The target is a GntR family transcriptional regulator from Spirochaetota.

Target sequence: MYSTSIRSKITFSLDPVSGVPFYRQIIQQVERAILAKHLVPGDRLPTIRSLAIELKINPNTIAKAYSELELRGLVITQVGSGTYISDKEVDLKETERQKRIEECIGRFFKEMEALGIRTKQDLIELIQQFKEE

Starting binder sequence: SNGESGGDSAYDAFMKALMRYVISLRAATRRAYSYAKRNGEVSKEVREILKELLELLDRFFQDDGMELEDFLEMLFDILERLAEAS

The two are predicted to dock like this:
């Protein structure tokens, strides 16, 4: 129908009977597209909500995939703009991965505190607000 | 919903931040549970709560149909129990 997001250079195809969770299938397809040079550094992925609508799946699944790709260094978030293919080499050492994991945990709490989200109920209310928009 | 521009960007940022936290918590929990299994200094109660936490986190990633609100309710209930037992 419509899209204000950049048209995706990648088409996703999910197999519900493969035994592989959908979020992992999405990761694999992005990895393959990068290897095949169908996706290059600076290319933008669809928004989580728009892709979830297109694929008719839970947006959680897209968020899981995009977040794992970001932790692996394959994509980056540009604040206010979206998720883009990274130009960085992605084979992180275990010690560096561990440090990034700890940084992500701490960063999340700082970000939630800055939003005034201090309890489970606060977080659930924020999620409900996004659904009601 | 009408949201494409500002609403989608805020939603995407929030969901990515939350999922990065959940992914990182899963990794940290797996490490903590592995440590607890090897070291008798960790109480049996804490070890079992870590196992329960890891199982919930694994299920969330394996089950495409689990609702986010349901997952978060269970997650924070377990985290509260872990804090009390520690």
């Amino acid at each position: 129908m419509y899209s204000t997001s950049i048209r995706s250079k990648i088409t996703f195809s999910l197999d519900p009977v493969s035994g592989v969770p959908f979020y992992r299938q999405i990761i694999q397809q992005v990895e393959r597209a990068i290897l095949a040079k169908h996706l290059v550094p600076g290319d933008r992925l669809p928004t989580i909500r728009s892709l979830a609508i297109e694929l008719k799946i839970n947006p959680n699944t897209i968020a899981k995939a995009y977040s794992e790709l970001e932790l692996r260094g394959l994509v980056i978030t540009q604040v206010g703009s979206g998720t883009y293919i990274s130009d960085k080499e992605v084979d992180l050492k275990e010690t560096e991965r561990q440090k990034r994991i700890e940084e992500c945990i701490g960063r999340f709490f700082k970000e939630m505190e800055a939003l005034g989200i201090r309890t489970k109920q606060d977080l659930i209310e924020l999620i409900q607000q996004f659904k009601e928009e | 919903s009408n949201g494409e521009s500002g609403g989608d960007s805020a939603y995407d940022a929030f969901m990515k931040a939350l999922m990065r936290y959940v992914i990182s918590l899963r990794a940290a929990t797996r490490r903590a549970y592995s440590y607890a299994k090897r070291n008798g200094e960790v109480s049996k109660e804490v070890r079992e709560i870590l196992k329960e936490l890891l199982e919930l986190l694994d299920r969330f990633f394996q089950d495409d149909g689990m609702e986010l609100e349901d997952f978060l309710e269970m997650l924070f209930d377990i985290l509260e129990r872990l804090a009390e037992a520690s």

All structures and binding changes described here are computational predictions, not experimental observations.

The first variant makes K16M+A27E in the binder's first helix. K16 lies against target I48 and hydrogen bonds to T77, T83 and, through its backbone, S67; A27 touches target I101. With these edits, predicted binding rises sharply. M16 gives up the threonine bonds but adds packing against target Y66, S67 and E70, while E27 keeps I101 and forms a salt bridge with target R97. Broader packing, the new charge pair or both may be responsible. This variant becomes the parent sequence.

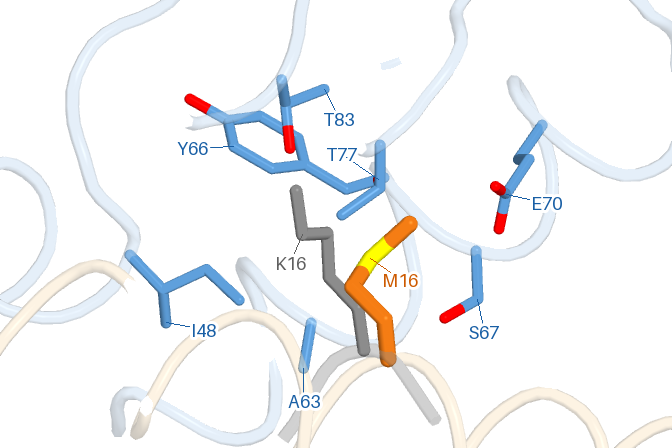
K16M beside target I48, Y66, S67 and E70, with the old side chain in gray, the new one in orange and target residues in blue. Throughout, dashed lines are the polar contacts of just the one model drawn; the text goes by what most predictions agree on, which may be fewer bonds.

D8S+Y11H alters D8, which hydrogen bonds to target T47 and pairs with R49, and Y11, which rests on target I48, R49, P59 and F130. Were the binder to take on these edits, the expected result would be a large loss of binding. S8 only grazes R49, and H11 retains just F130. Removing the charge and shrinking the ring probably loosen this end of the helix.

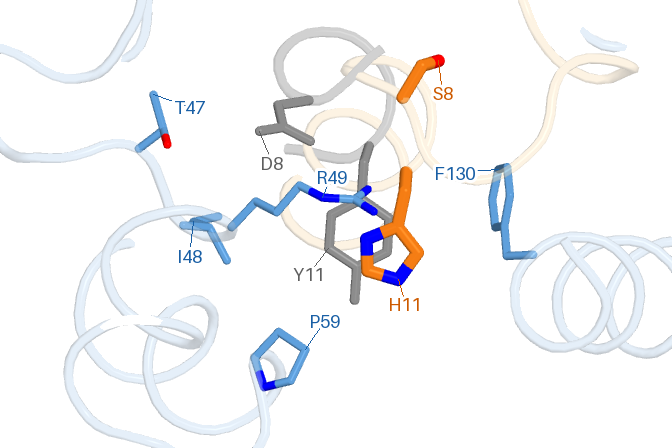
D8S+Y11H with target T47, I48, R49, P59 and F130.

In F60L+E67Q, the original phenylalanine contacts target N60 and K64, and the glutamate forms a salt bridge with target K131. This variant is predicted to be a much worse binder than the parent sequence. L60 keeps a backbone hydrogen bond to K64 but none of the ring's packing, neutral Q67 scarcely reaches K131, and binder D64 loses its hydrogen bond to the target F22 backbone. Any of these losses could contribute.

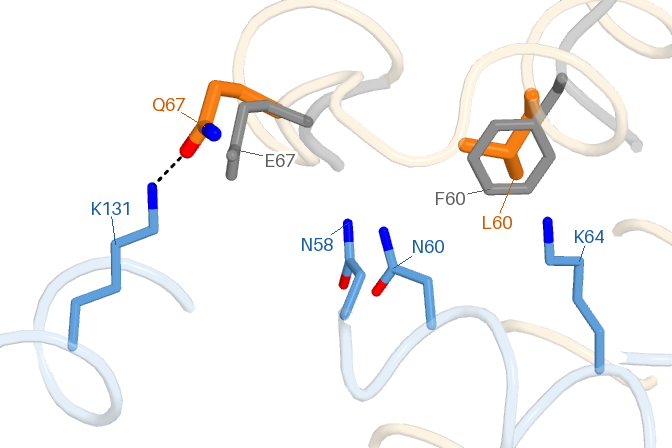
F60L+E67Q with target N58, N60, K64 and K131.

D8N+F76L replaces the aspartate that engages target T47 and R49, along with a third-helix ring lying against target K120 and L123. Modelled binding deteriorates relative to the parent sequence. N8 touches R49 without a salt bridge and lets go of T47, while L76 reaches only K120. The charge at position 8, the reach of the ring at 76 or both appear useful.

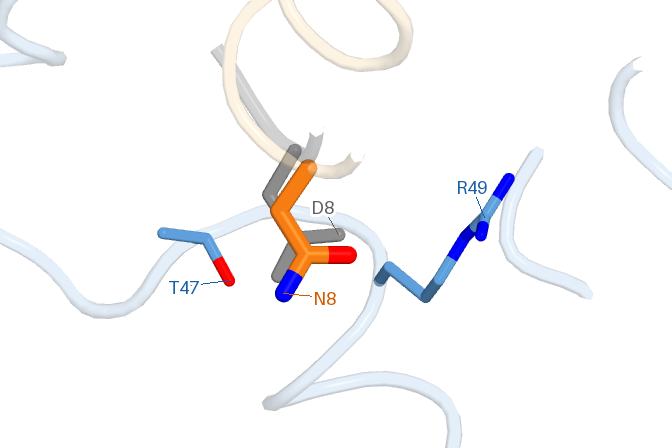
D8N beside target T47 and R49.

Y11K+F61A exchanges two aromatic residues: Y11, which meets target I48, R49, P59 and F130, and F61, which meets target Y23 and K64. If both edits are made, predicted binding falls steeply. The binder cannot be placed reliably, so its new contacts are unknown. Plausibly, lysine is repelled by R49 and alanine is too small to fill the space left by a ring.

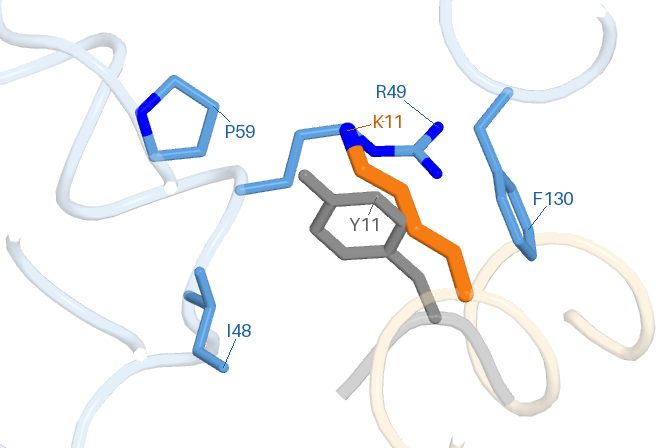
Y11K, overlaid on the parent pose, with target I48, R49, P59 and F130.

D12S+R31Y acts on both ends of the first helix. D12 sits against target T47 and I48 and hydrogen bonds to the I48 backbone, while R31 hydrogen bonds to target Q98 and pairs with E102. Adopting these edits would be expected to weaken binding. S12 makes only marginal contact and Y31 has no consistent partner, suggesting that at least one of these polar anchors matters.

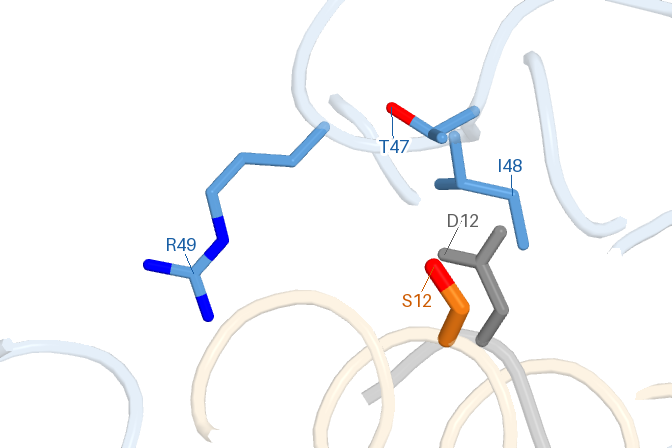
D12S near target T47, I48 and R49.

F14P+L68F changes F14, nestled among target M112, L123, L126, I127 and F130, and L68, which touches target N60 and I127. The variant is modelled as a far poorer binder than the parent sequence. No dependable complex emerges. Proline removes a large ring from a hydrophobic patch and may distort the helix, although crowding by F68 could also contribute.

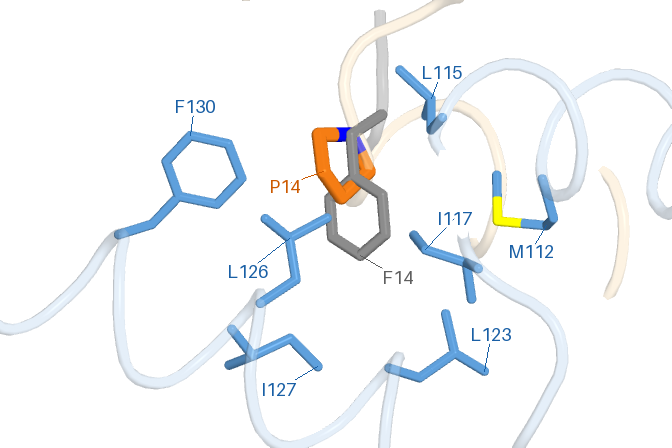
F14P, superimposed on the parent pose, with target M112, L123, L126, I127 and F130.

M16H+Y21I edits the methionine lying along target I48, Y66, S67 and E70 and the tyrosine against target I105 and F108. Computed binding deteriorates greatly versus the parent sequence. The binding geometry is too uncertain to assign contacts. Histidine may fit less readily than flexible methionine, and isoleucine may not cover the surface that a ring does.

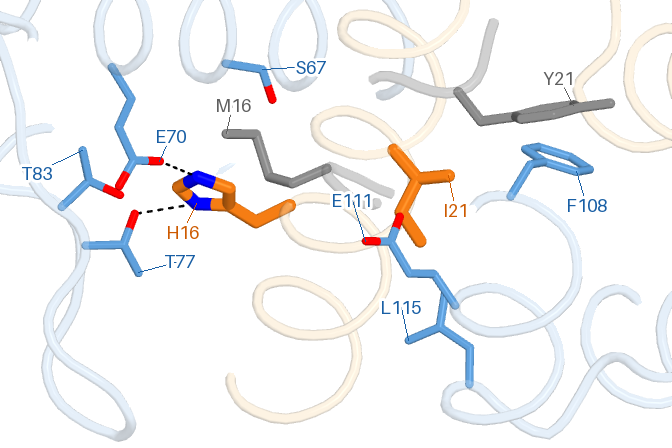
M16H+Y21I with target S67, E70, T77, T83, F108 and E111.

Y21F+A28V removes the hydroxyl from the ring against target I105 and F108 and enlarges an alanine that just brushes I105. With this pair, predicted binding goes up. F21 keeps both partners and adds target F109, while V28 remains peripheral. A less polar ring may suit this hydrophobic patch, but the starting design's tyrosine also reaches F109 and some contacts elsewhere disappear, so the explanation is incomplete. Both edits enter the parent sequence.

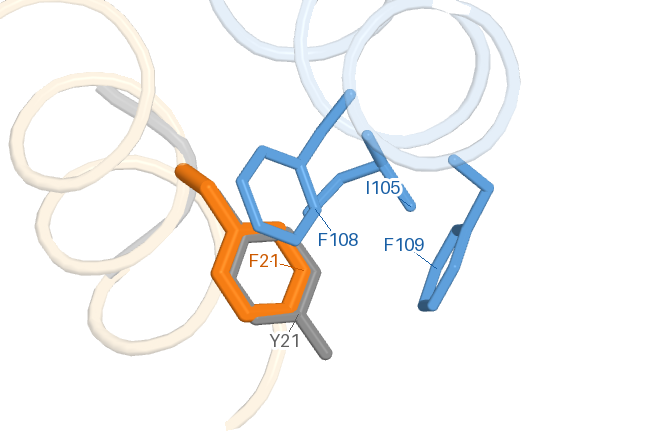
Y21F beside target I105, F108 and F109.

L18M+F76H replaces L18, which contacts target F108, and F76, which contacts target K120 and L123. Were the binder to acquire these edits, a large loss of binding would be expected. M18 holds F108 and gains L123, but H76 loses L123, and binder E73 no longer packs against target K120 or I124. The smaller, more polar ring probably seats the third helix less well.

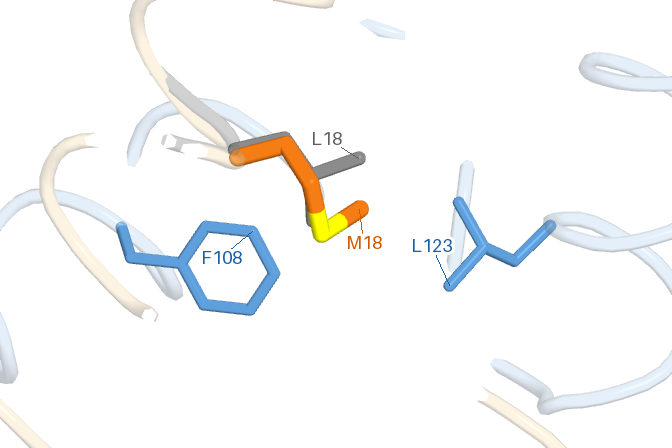
L18M with target F108 and L123.

R30E+F76I reverses the charge of R30, which has no regular target partner, and again replaces the ring against target K120 and L123. This variant is predicted to bind much more weakly than the parent sequence. E30 also lacks a partner, I76 misses L123, and binder L18 loses target F108. Poorer hydrophobic packing is a likely cause, though an indirect effect of the charge reversal cannot be excluded.

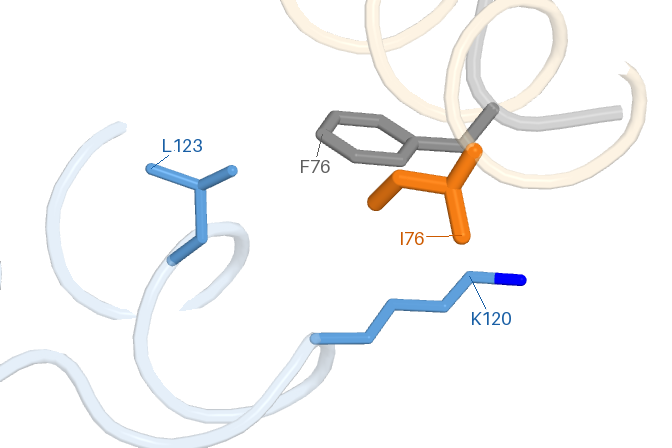
F76I beside target K120 and L123.

A17R+F76A enlarges A17, which only skims target F108 and E111, and truncates F76, the partner of target K120 and L123. Modelled binding drops far below that of the parent sequence. R17 forms a salt bridge with E111, but both A76 and binder F14 lose L123. Every replacement of F76 gives up that leucine, which points to the ring's importance, although each comes with a second edit.

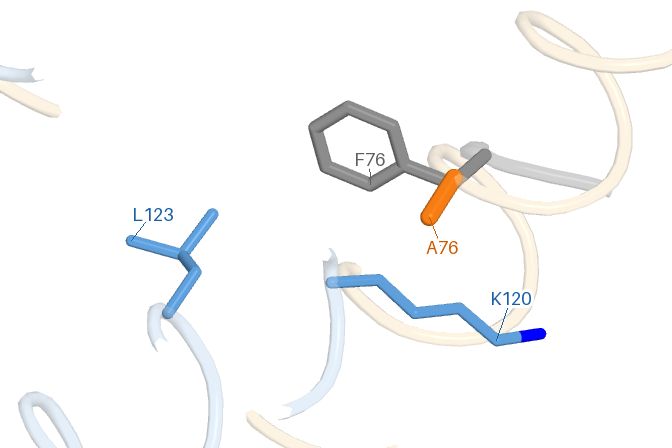
F76A beside target K120 and L123.

E27S+L72E alters E27, which pairs with target R97 and touches I101, and L72, which lies against target L123. If these edits are made, predicted binding goes down sharply. There is no trustworthy pose to inspect. Serine cannot form the salt bridge, and glutamate at 72 would bring a charge against a hydrophobic surface, so either edit could be costly.

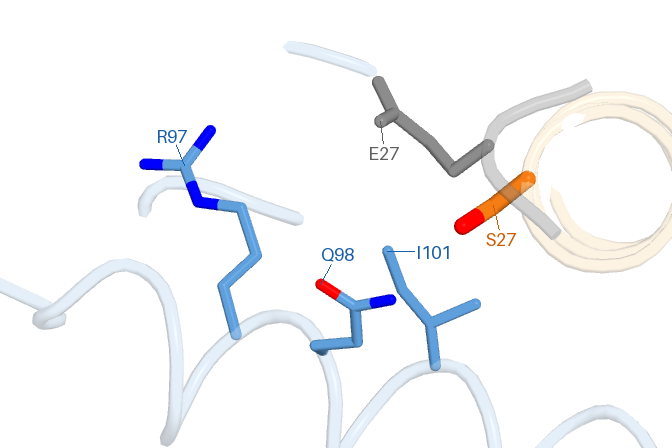
E27S near target R97, Q98 and I101.

E27K+E73Q changes two glutamates: E27, at target R97 and I101, and E73, which forms a salt bridge with target K120 and touches I124. Taking on both would bring a large predicted loss of binding. K27 keeps I101 and pairs with target E68 instead of R97, while Q73 retains only I124. The new charge pair apparently does not make up for those removed, though contacts also shift near the binder's N-terminus.

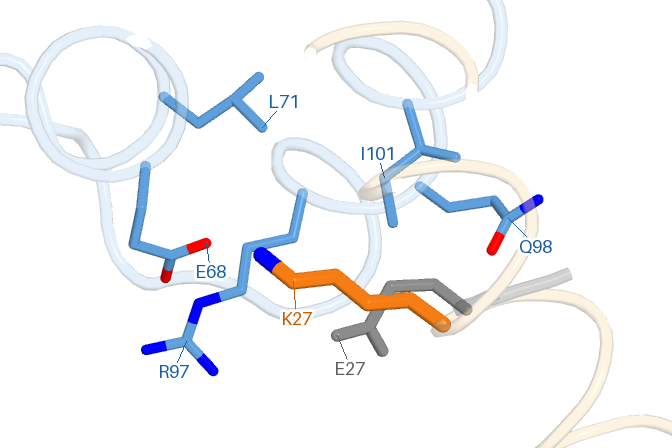
E27K with target E68, L71, R97, Q98 and I101.

Y11H+M19Y replaces the tyrosine spanning target I48, R49, P59 and F130 and the methionine against target N60, A63 and K64. The variant is computed to be a much worse binder than the parent sequence. Its placement on the target is unresolved. Histidine may shed contacts as it does in D8S+Y11H, and a bulky tyrosine at 19 may crowd the target helix.

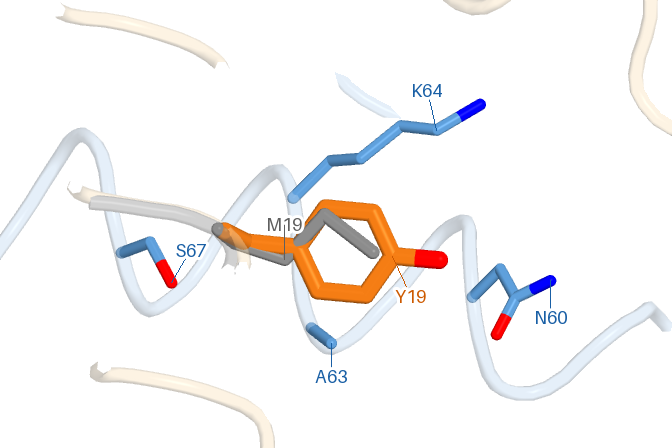
M19Y near target N60, A63, K64 and S67.

A17P+E69D changes A17, at the fringe of target F108 and E111, and E69, which touches target I127 and pairs with K131. Predicted binding improves over the parent sequence. P17 packs against target E111 and M112, and D69 keeps the salt bridge while trading I127 for target I124. Binder F14 and L18 gain target I117 and L123, respectively, although binder S9 and M15 lose some contact. Proline usually strains a helix, but here it may help the neighbouring hydrophobic residues settle; its effect cannot be separated from that of D69. Both edits are retained.

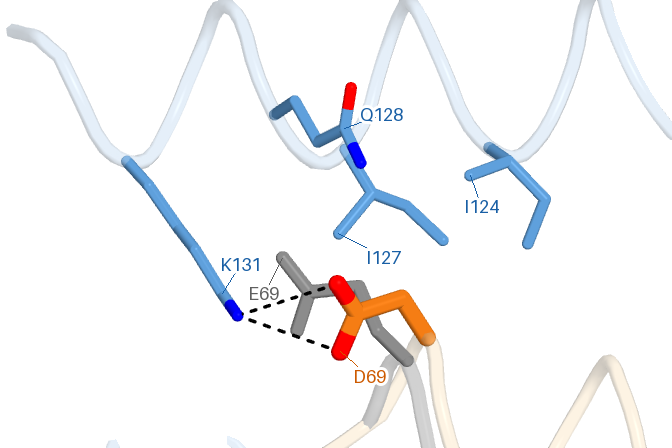
E69D with target I124, I127, Q128 and K131.

The best design carries K16M+A17P+Y21F+A27E+A28V+E69D and is predicted to bind far better than the starting binder.

Final binder sequence: SNGESGGDSAYDAFMMPLMRFVISLREVTRRAYSYAKRNGEVSKEVREILKELLELLDRFFQDDGMELDDFLEMLFDILERLAEAS

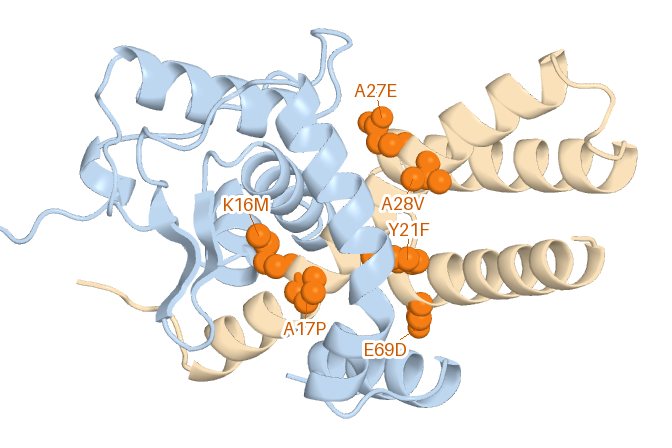
The final complex, with the target in pale blue, the binder in pale orange and side chains that differ from the start as orange spheres.

The predictions favor a binder whose first helix supplies broad hydrophobic contact, supported by the other two helices. They favor aromatic side chains at binder 11, against target I48, R49, P59 and F130; at 14, among target L123, L126, I127 and F130; at 21, against target I105 and F108; at 60 and 61, beside target K64; and at 76, reaching target L123. Flexible methionines suit binder 16 and 19, and leucine suits 72. Proline at 17 and valine at 28 are accommodated.

Around this core, the predictions favor acidic binder residues at 8, 27, 67, 69 and 73, facing target R49, R97, K131 (shared by 67 and 69) and K120. They also favor keeping binder D12 at the target I48 backbone and binder R31 opposite target E102. They argue against shrinking the aromatic residues, placing charges on hydrophobic patches, putting proline at 14, or neutralizing or reversing paired charges, even when a new salt bridge appears elsewhere. Because every variant combines two edits, each single-position preference remains an inference.